The target was tubulin-specific chaperone A from Leishmania.

Target sequence: MSDSTESTNRFASNVRQAEAPNEKTLRIKVSALKRTIKDLEFAKREVERELQRLDTLCQSDPDRVPQQTKVVDEAQMMVPHSVNRIMASVKDLSDYLEKEGSTVSNEELLDLARATMADGQAAVS

Starting minibinder sequence: QTPQEVIRSFIALYRAEQQQLDQVREIARNGSGEQARAARAFIKRLKRRMKRDKERFFRRLEAAR

Predicted structure:
Amino acid sequence: MSDSTESTNRFASNVRQAEAPNEKTLRIKVSALKRTIKDLEFAKREVERELQRLDTLCQSDPDRVPQQTKVVDEAQMMVPHSVNRIMASVKDLSDYLEKEGSTVSNEELLDLARATMADGQAAVS
Amino acid sequence: QTPQEVIRSFIALYRAEQQQLDQVREIARNGSGEQARAARAFIKRLKRRMKRDKERFFRRLEAAR
Repeated sequence: MSDSTESTNRFASNVRQAEAPNEKTLRIKVSALKRTIKDLEFAKREVERELQRLDTLCQSDPDRVPQQTKVVDEAQMMVPHSVNRIMASVKDLSDYLEKEGSTVSNEELLDLARATMADGQAAVS
Repeated sequence: QTPQEVIRSFIALYRAEQQQLDQVREIARNGSGEQARAARAFIKRLKRRMKRDKERFFRRLEAAR
């Protein structure tokens, strides 16, 4: 019968061998940048949602219009905030690739990183 | 002009300006050097106009109350 302790160790070893530390770090930075790009799209949709709420409040509860107007303004401020976060994430990923990119042999991951940076740069232009 | 008319007018303007911004950003990314430079300059002007349109909206909404 197989040794369950030995099997557990072999499973754990396989997981560590599947991810080189520099490739894991690159994947984390790519994922972070993808999230900031999605956050910008969400911020834009949030502005649309809060404007529609303001439209509804003018009919249903006009005493709340001044506070909802401030909510709209705050939502609009999240758009440039999200742009700034994309810029920071692009720079972080770019700096990592400059310093450690030659140590990464996973060409698919490098292609994904370059494509994601291009998406971020286009989103902030 | 009623507050609701002011709000509906601004929602329409906001959507149109966002669509125009997205279109011009595509040109900035994919255009020739001269096209890309012109697109970036236009983006800067459009962003200033969007800020002014927002400020005008809040002023008109306050006046319509």

Every structure and every effect on binding described here was computed, and none was measured in an experiment.

The first step, R8Y, replaced an arginine in the binder's first helix that lay against the target's Asp55 and formed a salt bridge with it. Computed binding went down, and the starting design remained the running best. The variant could not be placed on the target with confidence, so the contacts of Tyr8 were unknown. A neutral tyrosine cannot form a salt bridge, and the loss of that charge pair was a plausible cause.

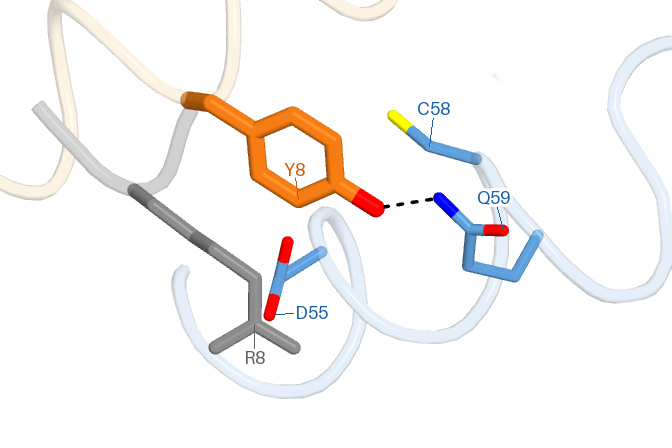
R8Y beside target residues Asp55, Cys58 and Gln59, with the old side chain in gray, the new one in orange and the target's residues in blue. Each close-up shows one of several predicted models, with close polar atoms joined by dashes; the text follows the consensus of the predictions, so the two can differ.

F10R and F57Y together changed two binder phenylalanines, one in each helix. Both had touched the target's Leu51, and Phe57 had also reached its Leu54. The variant ranked lower and gave no reliable model of the complex. A charge and a hydroxyl group were probably poor partners for these leucines, although the share of each substitution could not be separated.

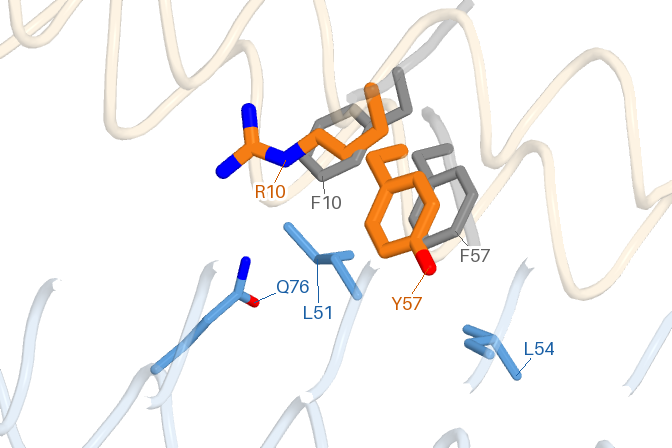
F10R and F57Y, shown with Leu51, Leu54 and Gln76 of the target.

The next step combined I7K and R25L in the first helix. The binder's Ile7 had rested on target residues Leu54, Asp55 and Cys58, while its Arg25 had made a hydrogen bond to the target backbone at Ser125 and sat near the like charge of the target's Lys44. Computed binding fell, and the binder's placement became uncertain. Any relief from charge repulsion may have been outweighed by the lost hydrogen bond or by a lysine in a partly nonpolar site.

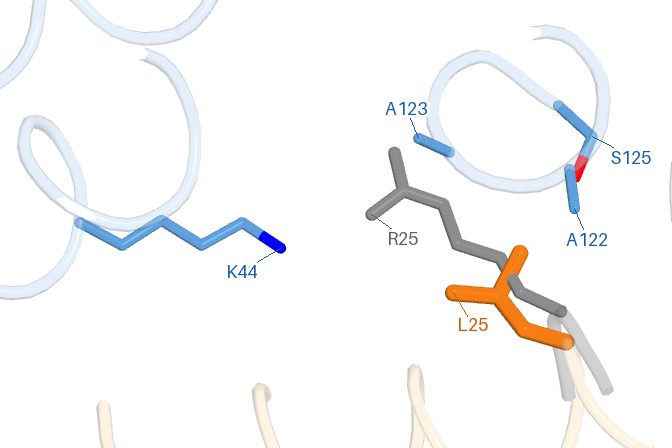
R25L, with the variant superimposed on the earlier design's pose, near target residues Lys44, Ala122, Ala123 and Ser125.

I7K was then paired with Q18D, which altered a first-helix glutamine that only grazed the target's Lys44. This design ranked far lower than the running best, with no dependable pose. Both variants containing I7K had now lost ground, which suggested that lysine suited the position poorly, but neither tested it alone.

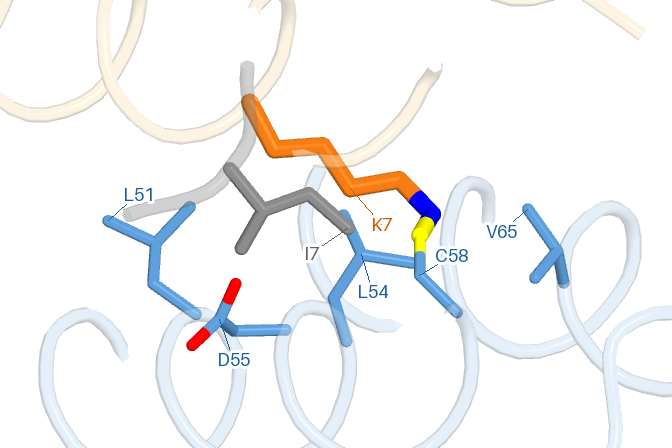
I7K among the target's Leu51, Leu54, Asp55, Cys58 and Val65.

R25V and L61A removed the binder arginine that bonded to the target's Ser125 and shortened a second-helix leucine that touched the target's Thr69. Computed binding went down. The model was too uncertain to show new contacts, but valine has no side-chain hydrogen-bond donor and alanine offers little surface for packing, so either substitution could have been responsible.

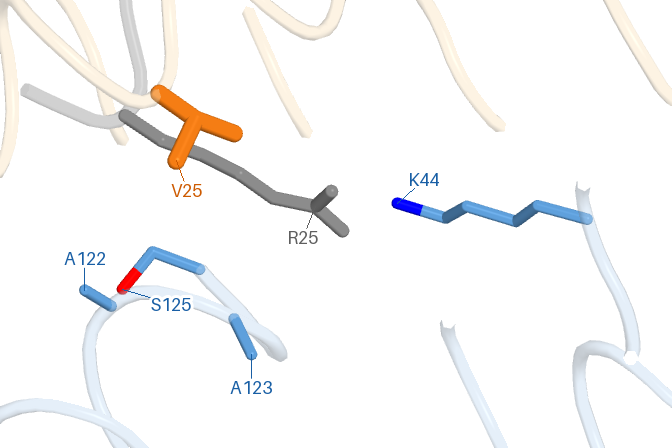
R25V with the target's Lys44, Ala122, Ala123 and Ser125.

In the following step, R15T replaced a first-helix arginine that formed a salt bridge with the target's Glu48, and F57I replaced the ring lying against the target's Leu51 and Leu54. The pair ranked lower, and no trustworthy arrangement of the two chains emerged. Both new side chains are shorter and branched at the beta carbon, so they may have fallen short of the old partners or suited the helices less well.

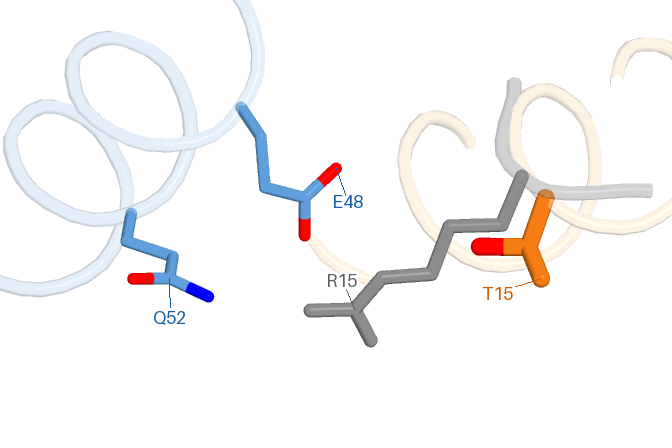
R15T near the target's Glu48 and Gln52, with the variant overlaid on the earlier design's pose.

Q4R and R65A changed opposite ends of the binder's sequence. Gln4, in the first helix, had been hydrogen-bonded to the target's Asp55, and the terminal Arg65 had touched the target's Pro66. Computed binding was essentially unchanged, and neither substitution was kept. Arg4 formed a salt bridge with Asp55, touched the target's Cys58 and Gln59, and hydrogen-bonded to the latter, whereas Ala65 made no lasting contact. A gain and a loss may have cancelled, or both positions may have mattered little.

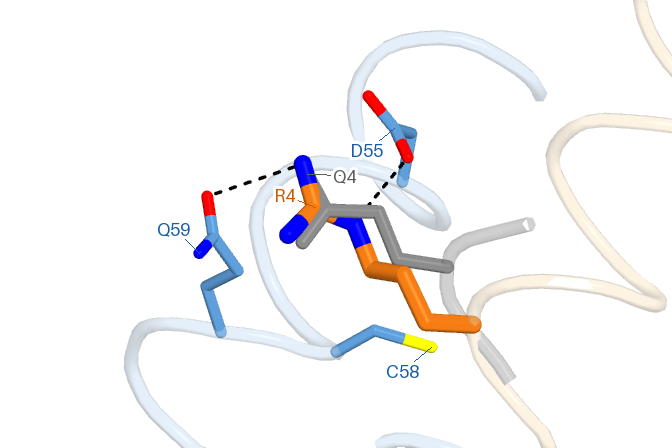
Q4R alongside target residues Asp55, Cys58 and Gln59.

R15K and F57W returned to the binder's salt bridge with target Glu48 and its contact with target Leu51 and Leu54, this time preserving the positive charge and the aromatic character. The variant ranked lower, and its contacts could not be established. Lysine's shorter reach or tryptophan's greater bulk may have been at fault, implying that shape mattered as well as chemical class at one or both positions.

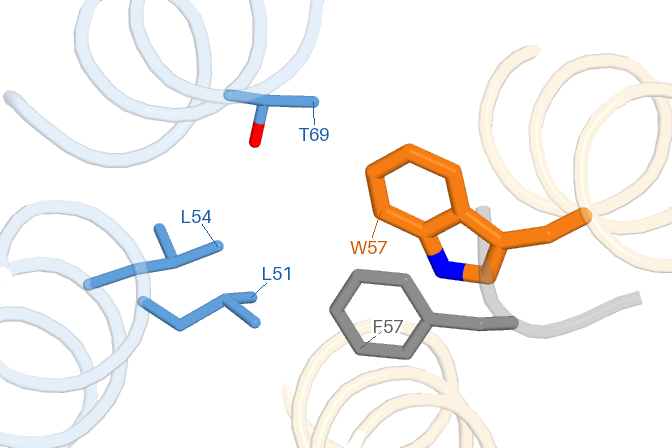
F57W with Leu51, Leu54 and Thr69 of the target.

P3Y put a large ring at the start of the first helix, where proline had only brushed the target's Cys58. The ranking stayed about level, so the starting design was retained. The binder's Tyr3 reached target Val65, its Gln4 gained contact with Cys58, and its Ile11 with Asp55. Meanwhile its Ile43 and Phe57 lost touch with target Ser125 and Leu54, respectively. Contacts appeared to have been traded without net benefit.

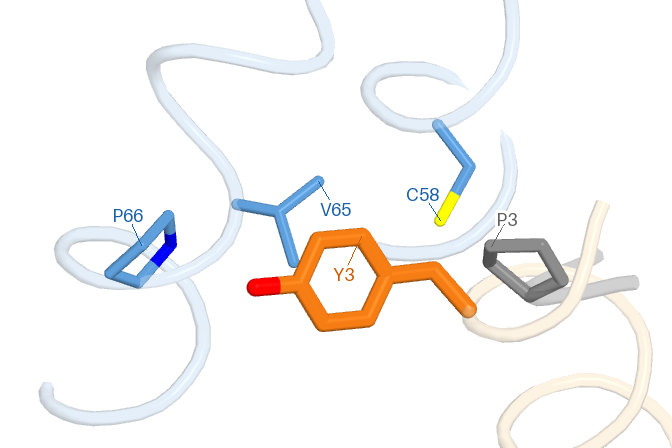
P3Y near the target's Cys58, Val65 and Pro66.

Y14Q exchanged a first-helix tyrosine that lay across the target's Val47 and Leu51. Computed binding dropped, and the prediction gave no clear position for the binder. A smaller, polar glutamine probably could not cover these nonpolar side chains as the ring had.

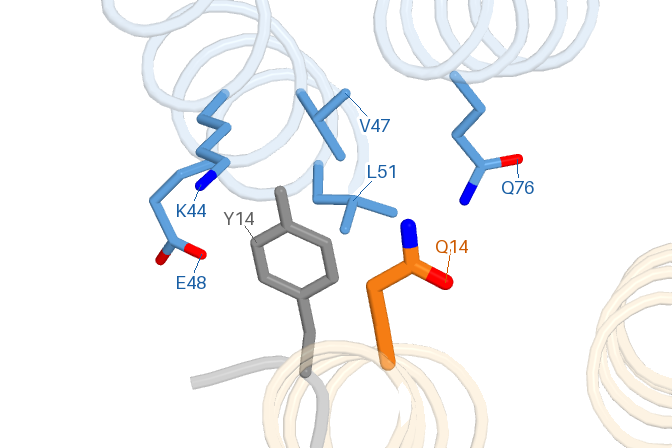
Y14Q with target residues Lys44, Val47, Glu48, Leu51 and Gln76.

I7V trimmed one carbon from the first-helix isoleucine that touched the target's Leu54, Asp55 and Cys58. Computed binding went up sharply, and the variant became the running best. Val7 stayed against Leu54 and Asp55, while the binder's Gln4 took up contact with Cys58. Farther away, the binder's Lys47 gained a hydrogen bond to the backbone of target Ser125, and its Ile43 and Phe57 parted from Ser125 and Leu54. A smaller residue that was still nonpolar may have let the helices settle more favorably, though these modest shifts did not fully explain so large an effect.

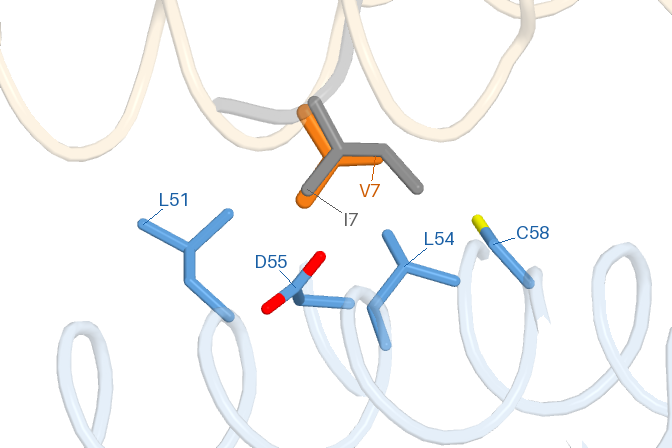
I7V beside the target's Leu51, Leu54, Asp55 and Cys58.

With Val7 carried forward, I11L moved the branch point of a first-helix side chain that touched the target's Leu51 and Gln52. The design ranked far lower and yielded no credible pose. Because leucine and isoleucine are alike in size and polarity, the result pointed to a poor fit of shape among the neighbors then present.

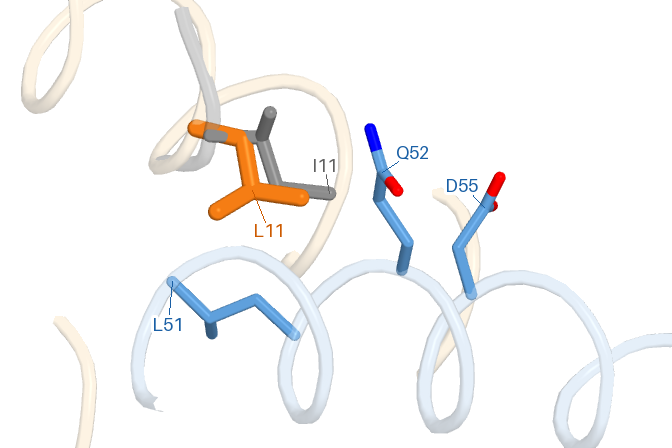
I11L with target residues Leu51, Gln52 and Asp55, the variant being superimposed on the earlier design's pose.

R25Y replaced the binder arginine that, in the running best, lay near the target's Lys44 and hydrogen-bonded to its backbone at Ala122, Ala123 and Ser125. Computed binding went down steeply, leaving the geometry of the complex unresolved. Made alone, this substitution suggested that arginine's bonds to the end of the target chain were worth more than any repulsion from Lys44. A tyrosine hydroxyl cannot engage several backbone oxygens as a guanidinium group can.

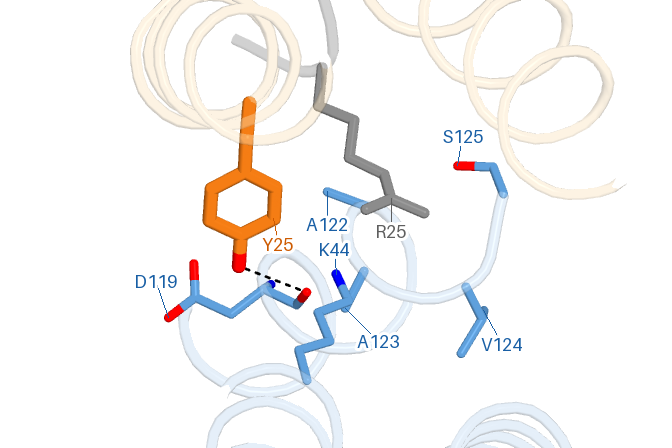
R25Y with the target's Lys44, Asp119, Ala122, Ala123, Val124 and Ser125.

F10Y and I11L were next made together, at adjacent first-helix positions that both touched the target's Leu51, with Ile11 also reaching target Gln52. The variant ranked far higher and became the running best. Tyr10 kept the Leu51 contact and added a hydrogen bond to the target's Gln76, while Leu11 had the same partners as isoleucine. The binder's Tyr14 and Arg29 also gained contact with target Glu48 and Asp119, respectively. Since I11L alone had ranked far lower, F10Y made the difference when leucine was present, perhaps by anchoring the helix through its hydroxyl. Whether Tyr10 needed Leu11 was not tested in isolation.

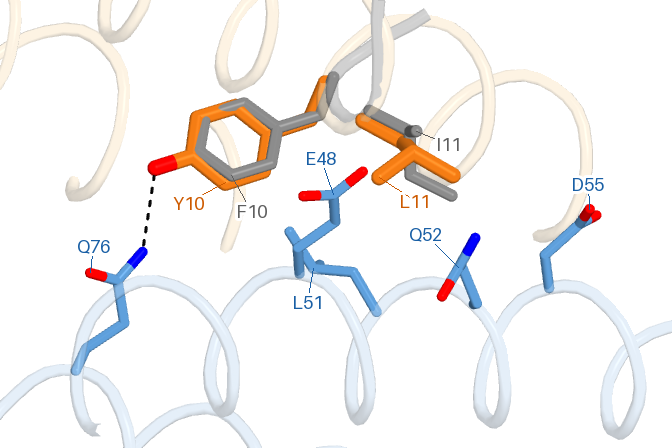
I11L and F10Y among target residues Glu48, Leu51, Gln52, Asp55 and Gln76.

On the design carrying Val7, Tyr10 and Leu11, L11E introduced an acid where leucine had met the target's Leu51 and Gln52. Computed binding declined. Glu11 retained both contacts but lay close to the target's negatively charged Asp55, and the binder's Arg15 no longer rested against target Glu48. Repulsion from this acidic surface was a likely contributor.

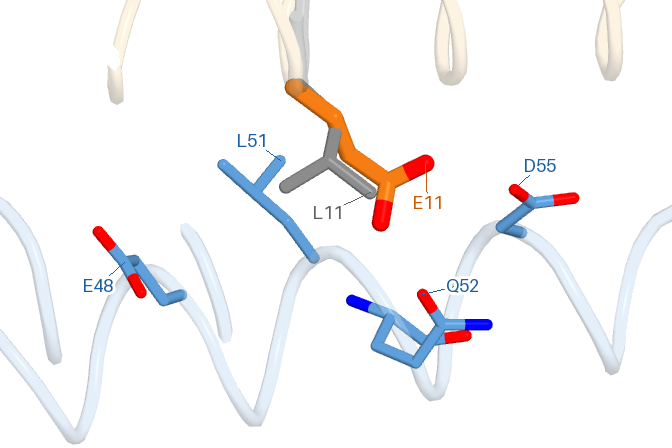
L11E beside Glu48, Leu51, Gln52 and Asp55 of the target.

L11I and R25E restored isoleucine beside the target's Leu51 and Gln52 and reversed the charge of the residue bonded to the target's terminal backbone. The design ranked lower. It adopted a different pose, in which Ile11 touched target Leu51, Leu54 and Asp55, and Glu25 found no stable partner, not even the target's Lys44. Loss of the backbone bonds would agree with the other substitutions at position 25, but the change at position 11 may also have contributed.

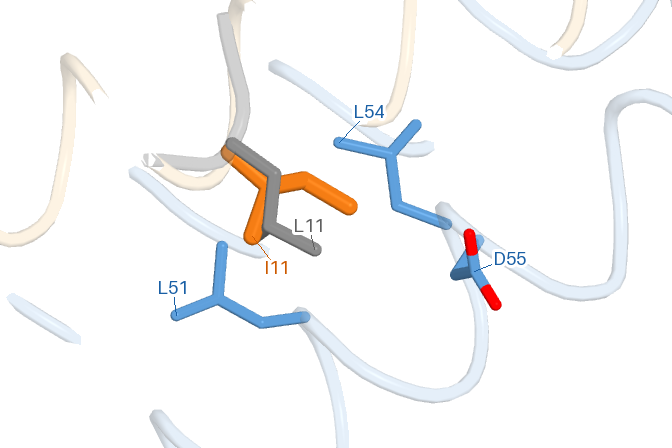
L11I with the target's Leu51, Leu54 and Asp55, the old binder being overlaid on the new pose.

E17Q altered a first-helix glutamate with no persistent target contact, and the accompanying F58Y added a hydroxyl to a second-helix ring lying on the target's Thr69, Val72 and Asp73. Computed binding held roughly steady, and the pair was not carried forward. Tyr58 kept Thr69 and Asp73 and hydrogen-bonded to the latter's backbone, but lost Val72, while the binder's Arg29 ceased to pack against target Asp119. The new bond may simply have offset the lost packing.

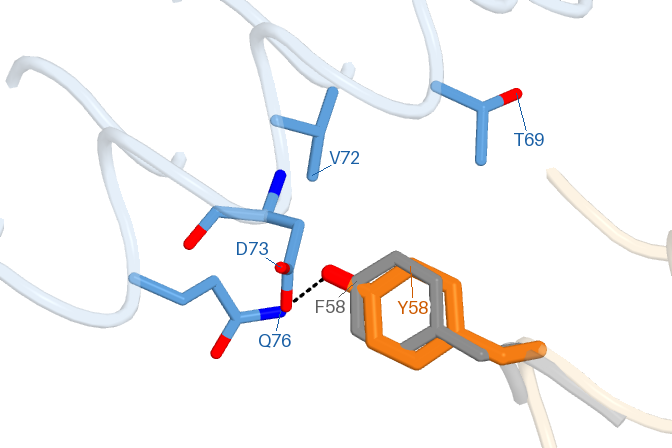
F58Y with target residues Thr69, Val72, Asp73 and Gln76.

Y14L and L61S changed one residue in each helix. The binder's Tyr14 had covered target Val47, Glu48 and Leu51 and hydrogen-bonded to the backbone of Lys44, and its Leu61 had touched target Thr69. The variant ranked far lower, and its position on the target was left in doubt. Both substitutions reduced the surface available for packing, a plausible cause in line with earlier results at these positions, although neither could be singled out.

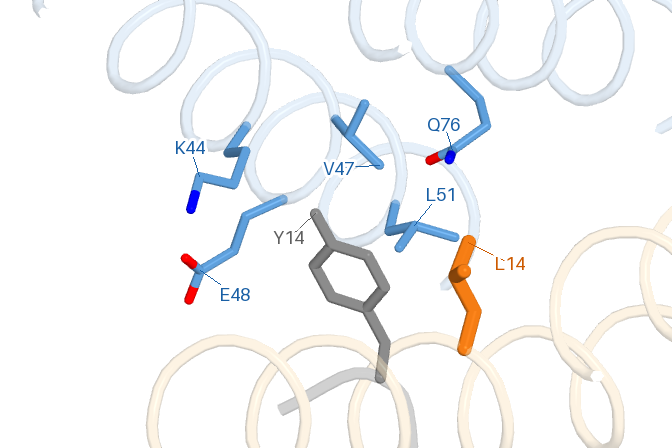
Y14L beside the target's Lys44, Val47, Glu48, Leu51 and Gln76.

The best design overall carried I7V, F10Y and I11L. It ranked far higher than the starting design, and its interface was predicted with confidence.

Final sequence: QTPQEVVRSYLALYRAEQQQLDQVREIARNGSGEQARAARAFIKRLKRRMKRDKERFFRRLEAAR

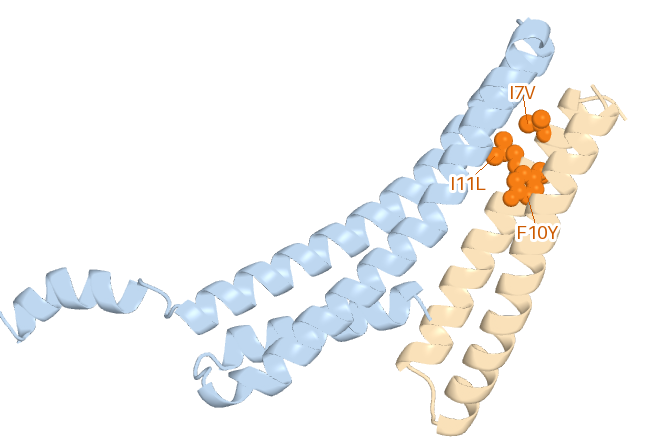
The whole final complex, with the target in pale blue, the binder in pale orange and the side chains that differ from the start as orange spheres.

Taken together, the predictions favored a binder that covered the target's Leu51 and its neighbors with closely fitting nonpolar and aromatic side chains. In the first helix, this meant a small valine at position 7, a tyrosine at position 10 that also reached target Gln76, and a tyrosine at position 14. Position 11 favored a nonpolar residue, with leucine faring well only alongside Tyr10. In the second helix, the binder's Phe57 joined the cluster on Leu51, while Phe58 and Leu61 covered the region around target Thr69. These second-helix positions were varied only in pairs of substitutions, so their requirements were less certain, though tyrosine appeared to be tolerated at position 58.

Around this core, the predictions favored binder arginines at position 8 for target Asp55, at position 25 for the backbone at the target's C-terminus and, on the evidence of paired substitutions, at position 15 for target Glu48. They disfavored variants that replaced these arginines, removed the ring at position 14, or put a charge at position 7, 10 or 11. Extra contacts near the binder's N-terminus brought no clear advantage, and the large rises in computed binding came instead from small adjustments of shape and hydrogen bonding within the core.